# Substitutions in a minibinder against a YcnI-like protein

Target, a YcnI-like domain-containing protein from Actinomycetota: MSARRFAAVLGGLALTASLGLASASPASAHATIQLYGGKATAGGYGALWMRIPHGCEGSPTLRVVITVPASFGSAKPQMIGGWRSKVLARPDGSRLVVWNATGAPLRDDEFQDFGISVKWPSAEGVVLLPTVQTCEEGKVAWVDPDPAADHPAPRVTVAAASSTGH

Starting binder, 87 residues: DAEEAARQRREILRQYREYLRLIEENKGNPAAKAEVVEQGRKFLKAVKQFHKDNRDRLQQGGASEEDQELLELFGEALDELDELLAA

In silico complex, binder last:
């Protein structure tokens, strides 16, 4: 038997066991923005999906509030069965995009995407969308500007508007 | 039990009516803001407890119309308190 085959088998078993023990990755542990292959092009229209990955230390989620900065041209919440949405204007021109559960809360062992149809900011760069979830017990504030923090604010990179070769 | 859930809803709705009364009686009075917020949080706590006590029923059979009405008031009070505290 080649040393390469032994190393692959042992490495595979160890990696499988290690991966099973370290099941939570930063993306699966944190609220993050999904684009599902879309591109956040400056000044263009698109959508983002805020993923709520779990509850608050086991407690299920009753409410999600996403702060959409004033630099976004528009923000329309996705209709989600069992949730009611509202958009609240702020004096600084930002908007709170809110979902409240109207029935069963979002269980800690499930995730939910909360979609927003947007017009992207006209300036390129990283934009933070601070997000707060309220649970039956406690809350999680995804508001930290440091991406290495325990609860970093979800973010999107807005790309420059440019012509493509097609 | 259905009678227990109905009793819980009646008590919670009493607290919501107190919250609404405080809002109206203290309209335009910033000094009363703390009292309004305290009553609102009392209502919210009661609805959170209702969610907790009724979690399996709500998930298994969905919310009744009466449950949905209560949960919508919870959401409205959360929105109102967020706006009041931001002002």

The site comprised strands bearing the target's L62, R63, R84, K86 and L88, and loops around its T102–R107 and E136–E137. Binder helix 2 met the loops, including the acidic E136 and E137, while helix 3 set acidic side chains against the basic strand residues.

All structures and outcomes were computed, and none was confirmed experimentally. Each variant was built on and compared with the baseline, the best design so far.

## 1. K52N+Q59V

The predicted effect of K52N+Q59V was much weaker binding. In helix 2, K52 had formed a salt bridge with target E137, and Q59 had rested against target A104 and R107. The variant could not be placed reliably; lost charge and reach were possible causes.

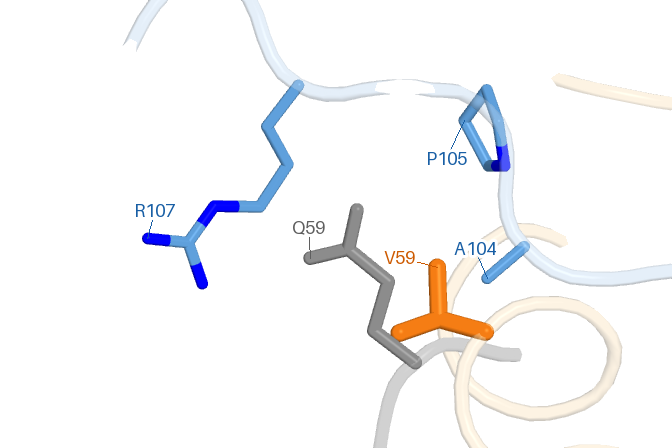
Q59V near target A104, P105 and R107, with the old side chain gray, the new one orange and target residues blue. Here and below, any dashes link polar atoms that lie close in one sampled model; the discussion ignores those that don't recur across predictions.

## 2. E76Y+L78M

For E76Y+L78M, the model expected binding to fall. In helix 3, E76 had paired with target K86, and L78 had lain against target R63. Tyrosine gives up that charge pairing, but the uncertain pose left the cause open.

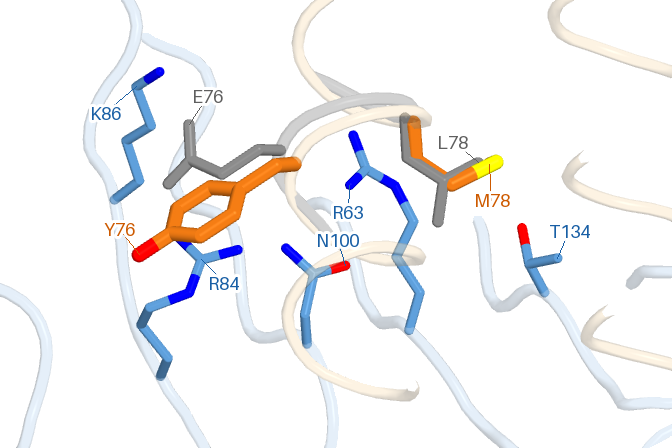
E76Y+L78M near target R63, R84 and K86.

## 3. H51A+D82E

The predicted affinity of H51A+D82E trailed the baseline's. H51 had contacted target L62, P105 and E136, and D82 had bridged to target R63. No dependable pose emerged, though alanine plausibly left too little side chain to cover L62.

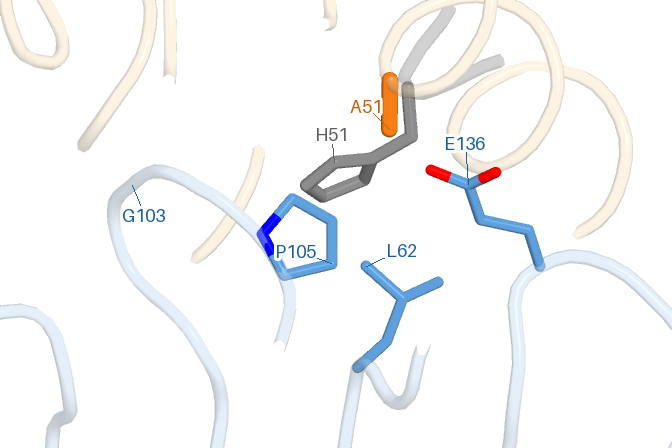
H51A near target L62, P105 and E136.

## 4. R55Q+L78M

R55Q+L78M was predicted to weaken binding. Neutral glutamine could not reproduce R55's salt bridge with target E136, and methionine again replaced the leucine beside target R63. The binder's placement was too uncertain to reveal new contacts.

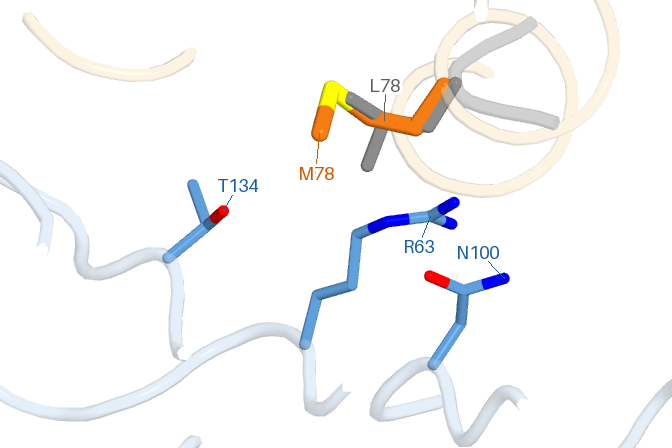
L78M near target R63, N100 and T134.

## 5. Q59S+D79R

For Q59S+D79R, the model expected binding to fall sharply. D79 had bridged to target R63 and K86, so arginine there probably faced repulsion. Serine also shortened the side chain that had reached target R107. The model settled on no trustworthy arrangement.

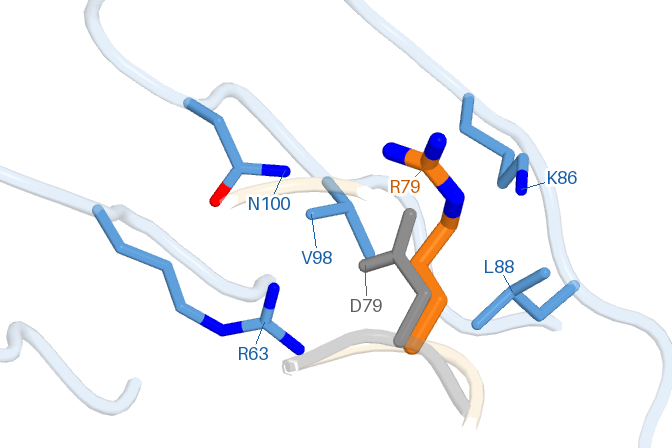
D79R near target R63 and K86, with the variant overlaid on the earlier pose.

## 6. H51L+L78S

The predicted affinity of H51L+L78S far exceeded the baseline's. L51 kept contact with target L62 and E136 but left P105, and S78 still touched target R63. Binder Q59 gained a hydrogen bond to the target's P105 backbone, and binder A63 reached target G103. Binder D79 gained a hydrogen bond to target N100 while losing its bridge to K86.

Leucine may have suited the nonpolar L62 better, and the small serine may have let helix 3 settle, but their contributions could not be separated. Both were carried forward.

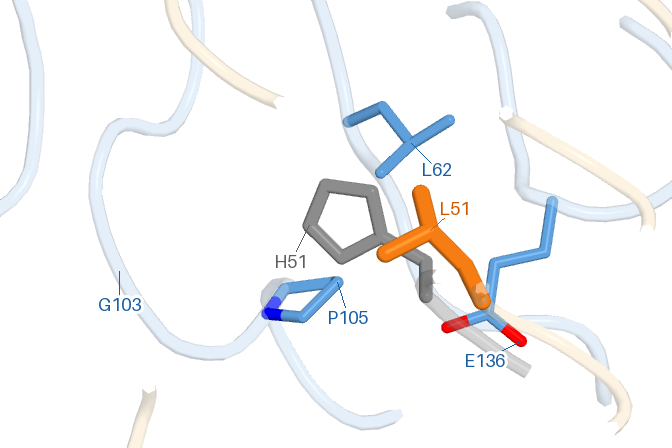
H51L near target L62, P105 and E136.

## 7. K48F+Q59W

The predicted effect of K48F+Q59W was much weaker binding. F48 extended beyond K48's contact with target E136 to L62 and T134. W59 touched target P60, P105 and R107 but lost the backbone hydrogen bond, and binder A63 left target G103. Broader aromatic contact apparently did not make up for these losses.

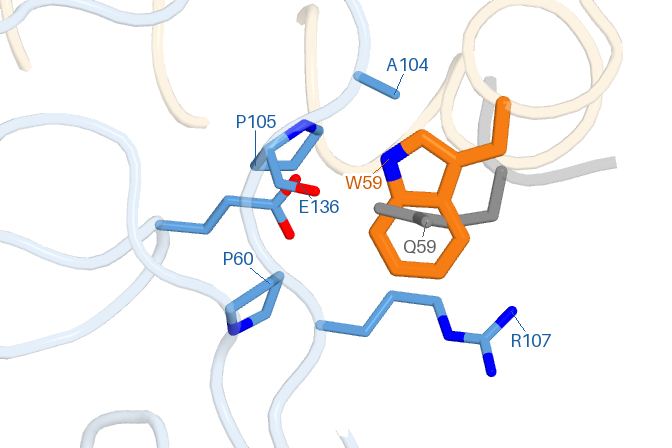
Q59W near target P60, P105 and R107.

## 8. R55Y+L71I

For R55Y+L71I, the model expected a steep fall in binding. Y55 stayed against target P60 but lost the E136 salt bridge. I71 added target A101 to leucine's contacts with T102 and G103, yet binder Q59's hydrogen bond and A63's contact disappeared, suggesting a poorer fit along that loop.

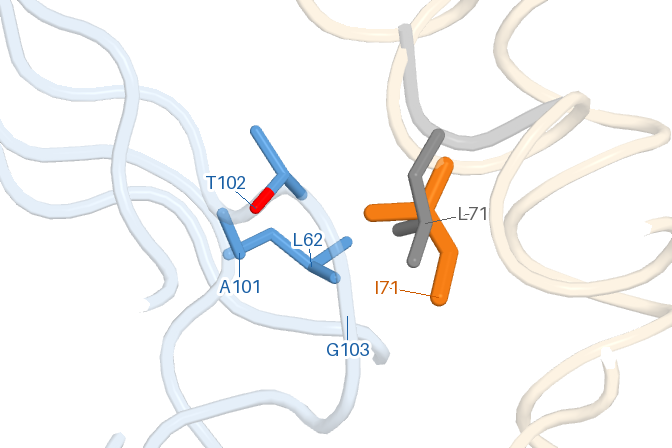
L71I near target A101, T102 and G103.

## 9. L51S+K52V

The predicted affinity of L51S+K52V lay far below the baseline's. S51 hydrogen-bonded to target E136 but no longer covered L62. V52 touched target E136 and E137 without lysine's salt bridge. Although binder R55 picked up E137, that evidently did not offset the lost nonpolar contact and charge.

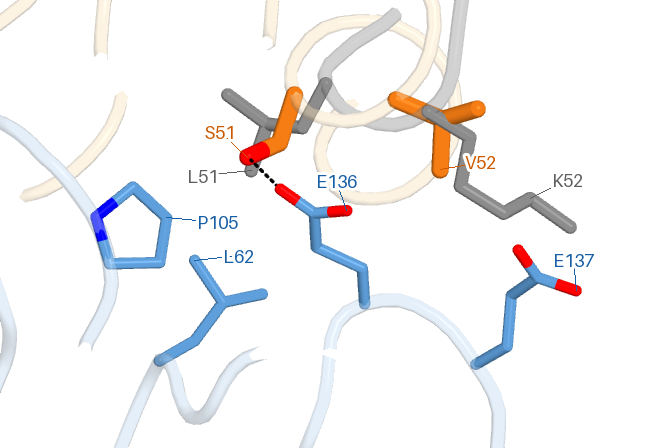
L51S+K52V near target L62, E136 and E137.

## 10. A63P+D79F

A63P+D79F was predicted to weaken binding greatly. In the binder's loop, P63 added target A104 to alanine's G103 contact. F79 leaned on target K86 and V98, giving up the R63 salt bridge and N100 hydrogen bond, which a phenyl ring cannot form. Binder Q59 lost its hydrogen bond too.

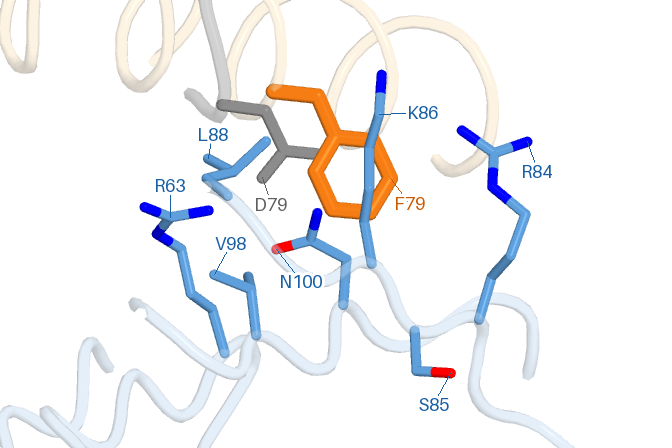
D79F near target R63, K86, V98 and N100.

## 11. R55T+D79L

For R55T+D79L, the model expected binding to drop steeply. The substitutions removed the charges that had paired with target E136 and R63, respectively. No reliable complex emerged, consistent with both helices depending on charge pairing.

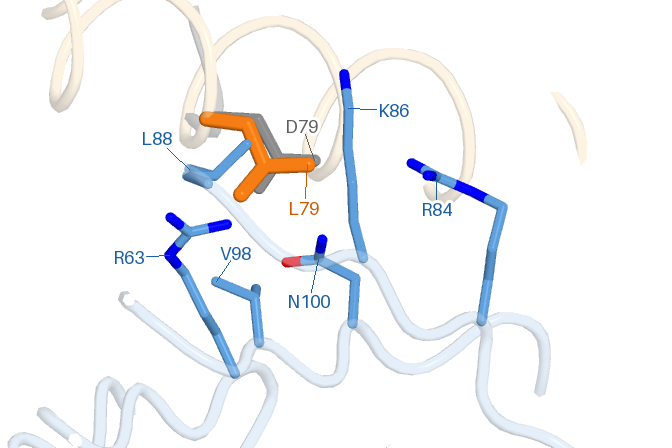
D79L near target R63, K86 and N100, with the variant overlaid on the earlier pose.

## 12. Q68N+F74S

The predicted affinity of Q68N+F74S fell well short of the baseline's. Q68 had only grazed target T102, whereas N68 lay against it and hydrogen-bonded to the G103 backbone. S74, however, lost phenylalanine's contact with target L62, and binder L71 left target T102. Uncovering L62 may have outweighed the new bond.

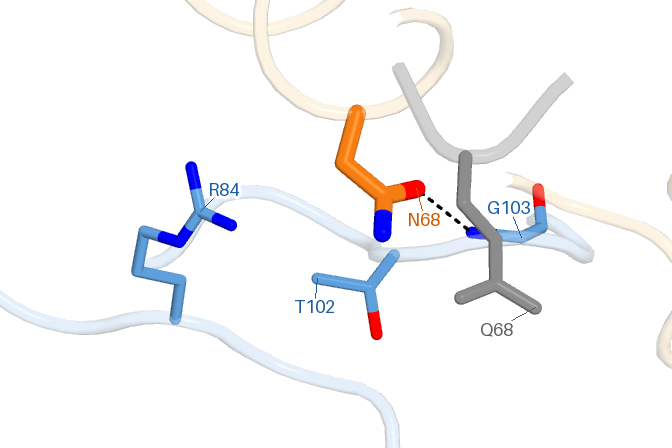
Q68N near target T102 and G103.

## 13. A63R+E76W

The predicted effect of A63R+E76W was much weaker binding. The binder's new arginine hydrogen-bonded to the target's G103 backbone, and W76 lay against target R84, which E76 had only brushed. Other backbone bonds appeared, but binder Q59 lost target P105 and R107, and L71 left G103. With gains and losses mixed, the contacts gave no clear explanation.

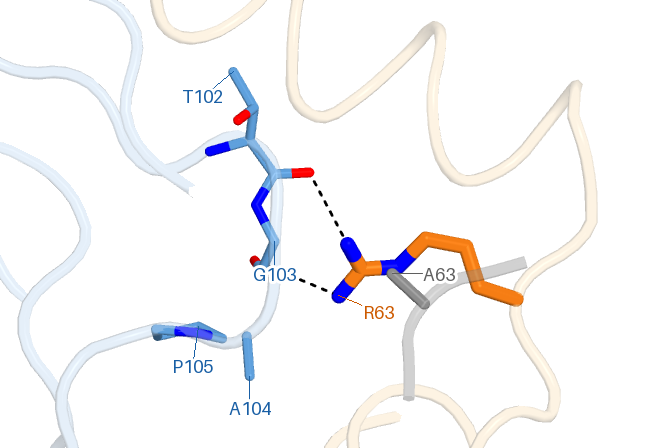
Binder A63R near target T102, G103 and A104.

## 14. K52R+E76Y

For K52R+E76Y, the model expected binding to fall sharply. The binder adopted a different pose, with Y76 against target V65, L88, L96 and V98. R52 kept lysine's charge but lost its E137 bridge and had no consistent partner. The nonpolar patch may have drawn tyrosine away from the original arrangement.

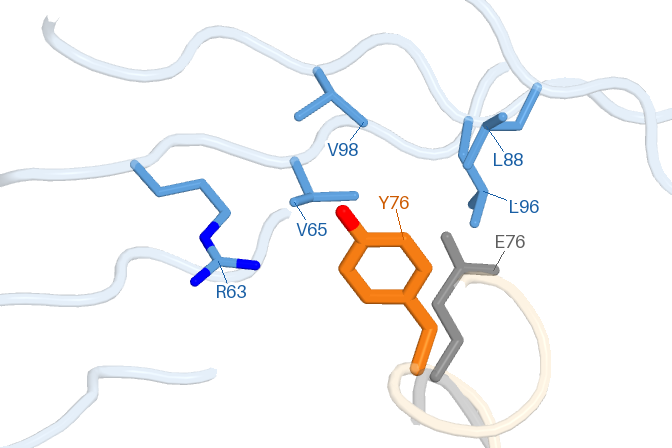
E76Y near target V65, L88, L96 and V98, with the old binder overlaid on the new pose.

## 15. S78V+D82P

The predicted affinity of S78V+D82P trailed the baseline's by a wide margin. Both original residues had met target R63, D82 through a salt bridge. Proline removed that charge and may have distorted helix 3, although the pose was too doubtful to tell.

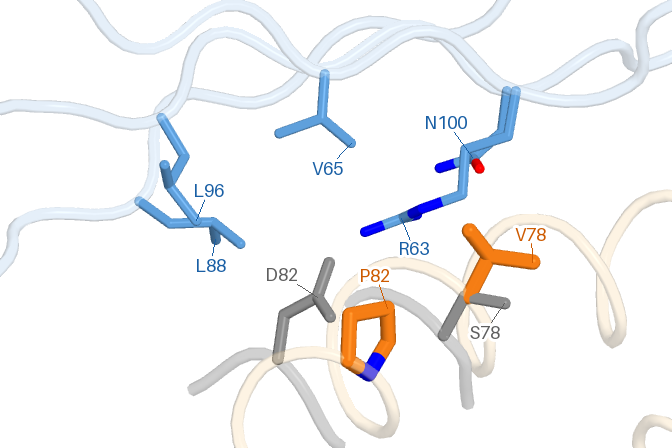
S78V+D82P near target R63, with the variant overlaid on the earlier pose.

## 16. K48Q+E83V

K48Q+E83V was predicted to strengthen binding. Q48 retained the contact with target E136 and added a hydrogen bond to the C135 backbone. V83 sat against target L88, as glutamate had, and binder D79 regained its bridge to target K86. The amide's bond and a nonpolar partner for L88 could each have helped. Both substitutions entered the baseline.

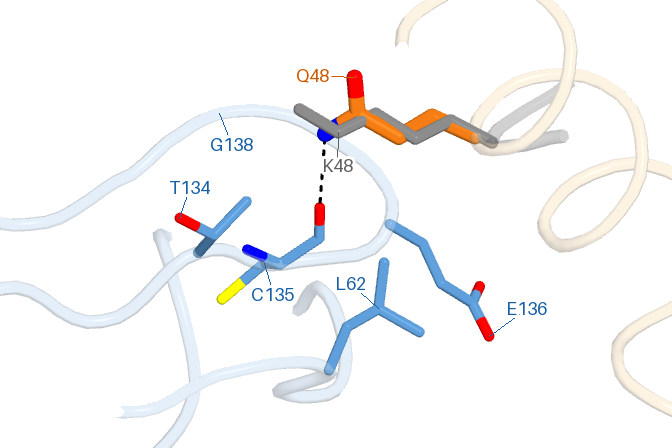
K48Q near target C135 and E136.

## 17. A63P+D79F

For A63P+D79F on the updated baseline, the model expected binding to fall. P63 again reached target A104. F79 contacted target K86, V87 and L88 but forfeited the R63 and K86 salt bridges and the N100 hydrogen bond. As before, this polar site seemed ill suited to phenylalanine.

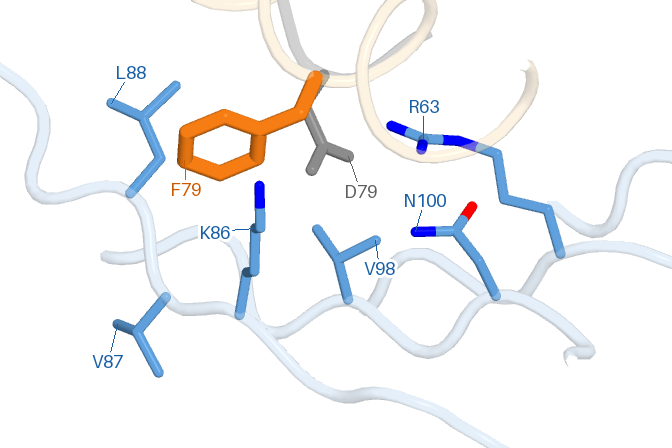
D79F near target R63, K86, V87, L88 and N100.

## 18. R55Y+D82E

The predicted affinity of R55Y+D82E was below the baseline's. E82 preserved the bridge to target R63 and reached L96, while Y55 kept target P60 but lost E136. That missing salt bridge was the more evident cost, though neither substitution was tested alone.

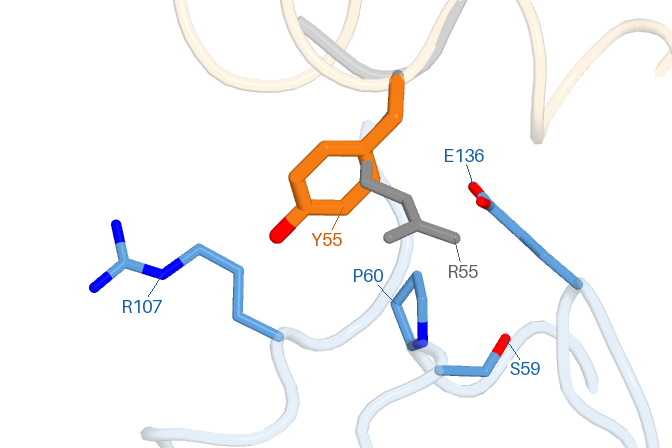
R55Y near target P60 and E136.

## Final design

The best design was variant 16, carrying K48Q+H51L+L78S+E83V, with a confidently modelled interface and much stronger predicted binding than the start.

Final sequence: DAEEAARQRREILRQYREYLRLIEENKGNPAAKAEVVEQGRKFLKAVQQFLKDNRDRLQQGGASEEDQELLELFGEASDELDVLLAA

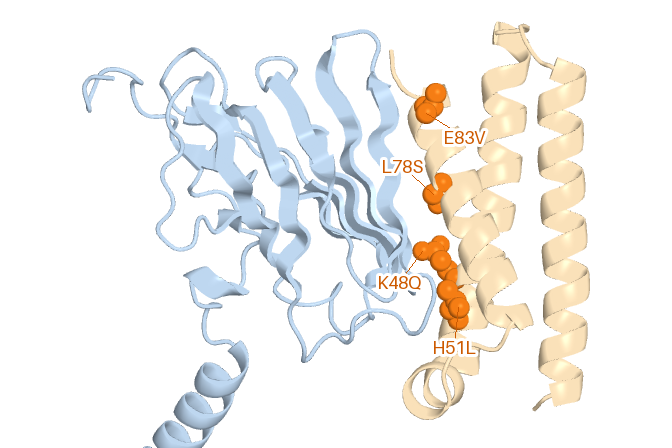
The final complex, with the target pale blue, the binder pale orange and side chains that differ from the start as orange spheres.

## What the predictions favored

Because substitutions came in pairs, these preferences remained inferences. The predictions favored complementary charges: binder K52 and R55 against target E137 and E136, and binder E72, D79 and D82 against target R84, K86 and R63. D79 also hydrogen-bonded to target N100.

They favored nonpolar side chains at binder 51 and 74 over target L62, at 71 beside target T102 and G103, and at 83 against target L88. Glutamines at binder 48 and 59 supplied hydrogen bonds to the target's C135 and P105 backbones. Small residues fitted at binder 78 and 63, beside target R63 and G103, respectively.

The changes to avoid were removing the charge at binder 52, 55 or 79, shrinking 51 or 74, placing proline in helix 3, and introducing aromatics at 48, 59 or 76. Added contacts often accompanied weaker predicted binding when existing salt bridges or hydrogen bonds were lost.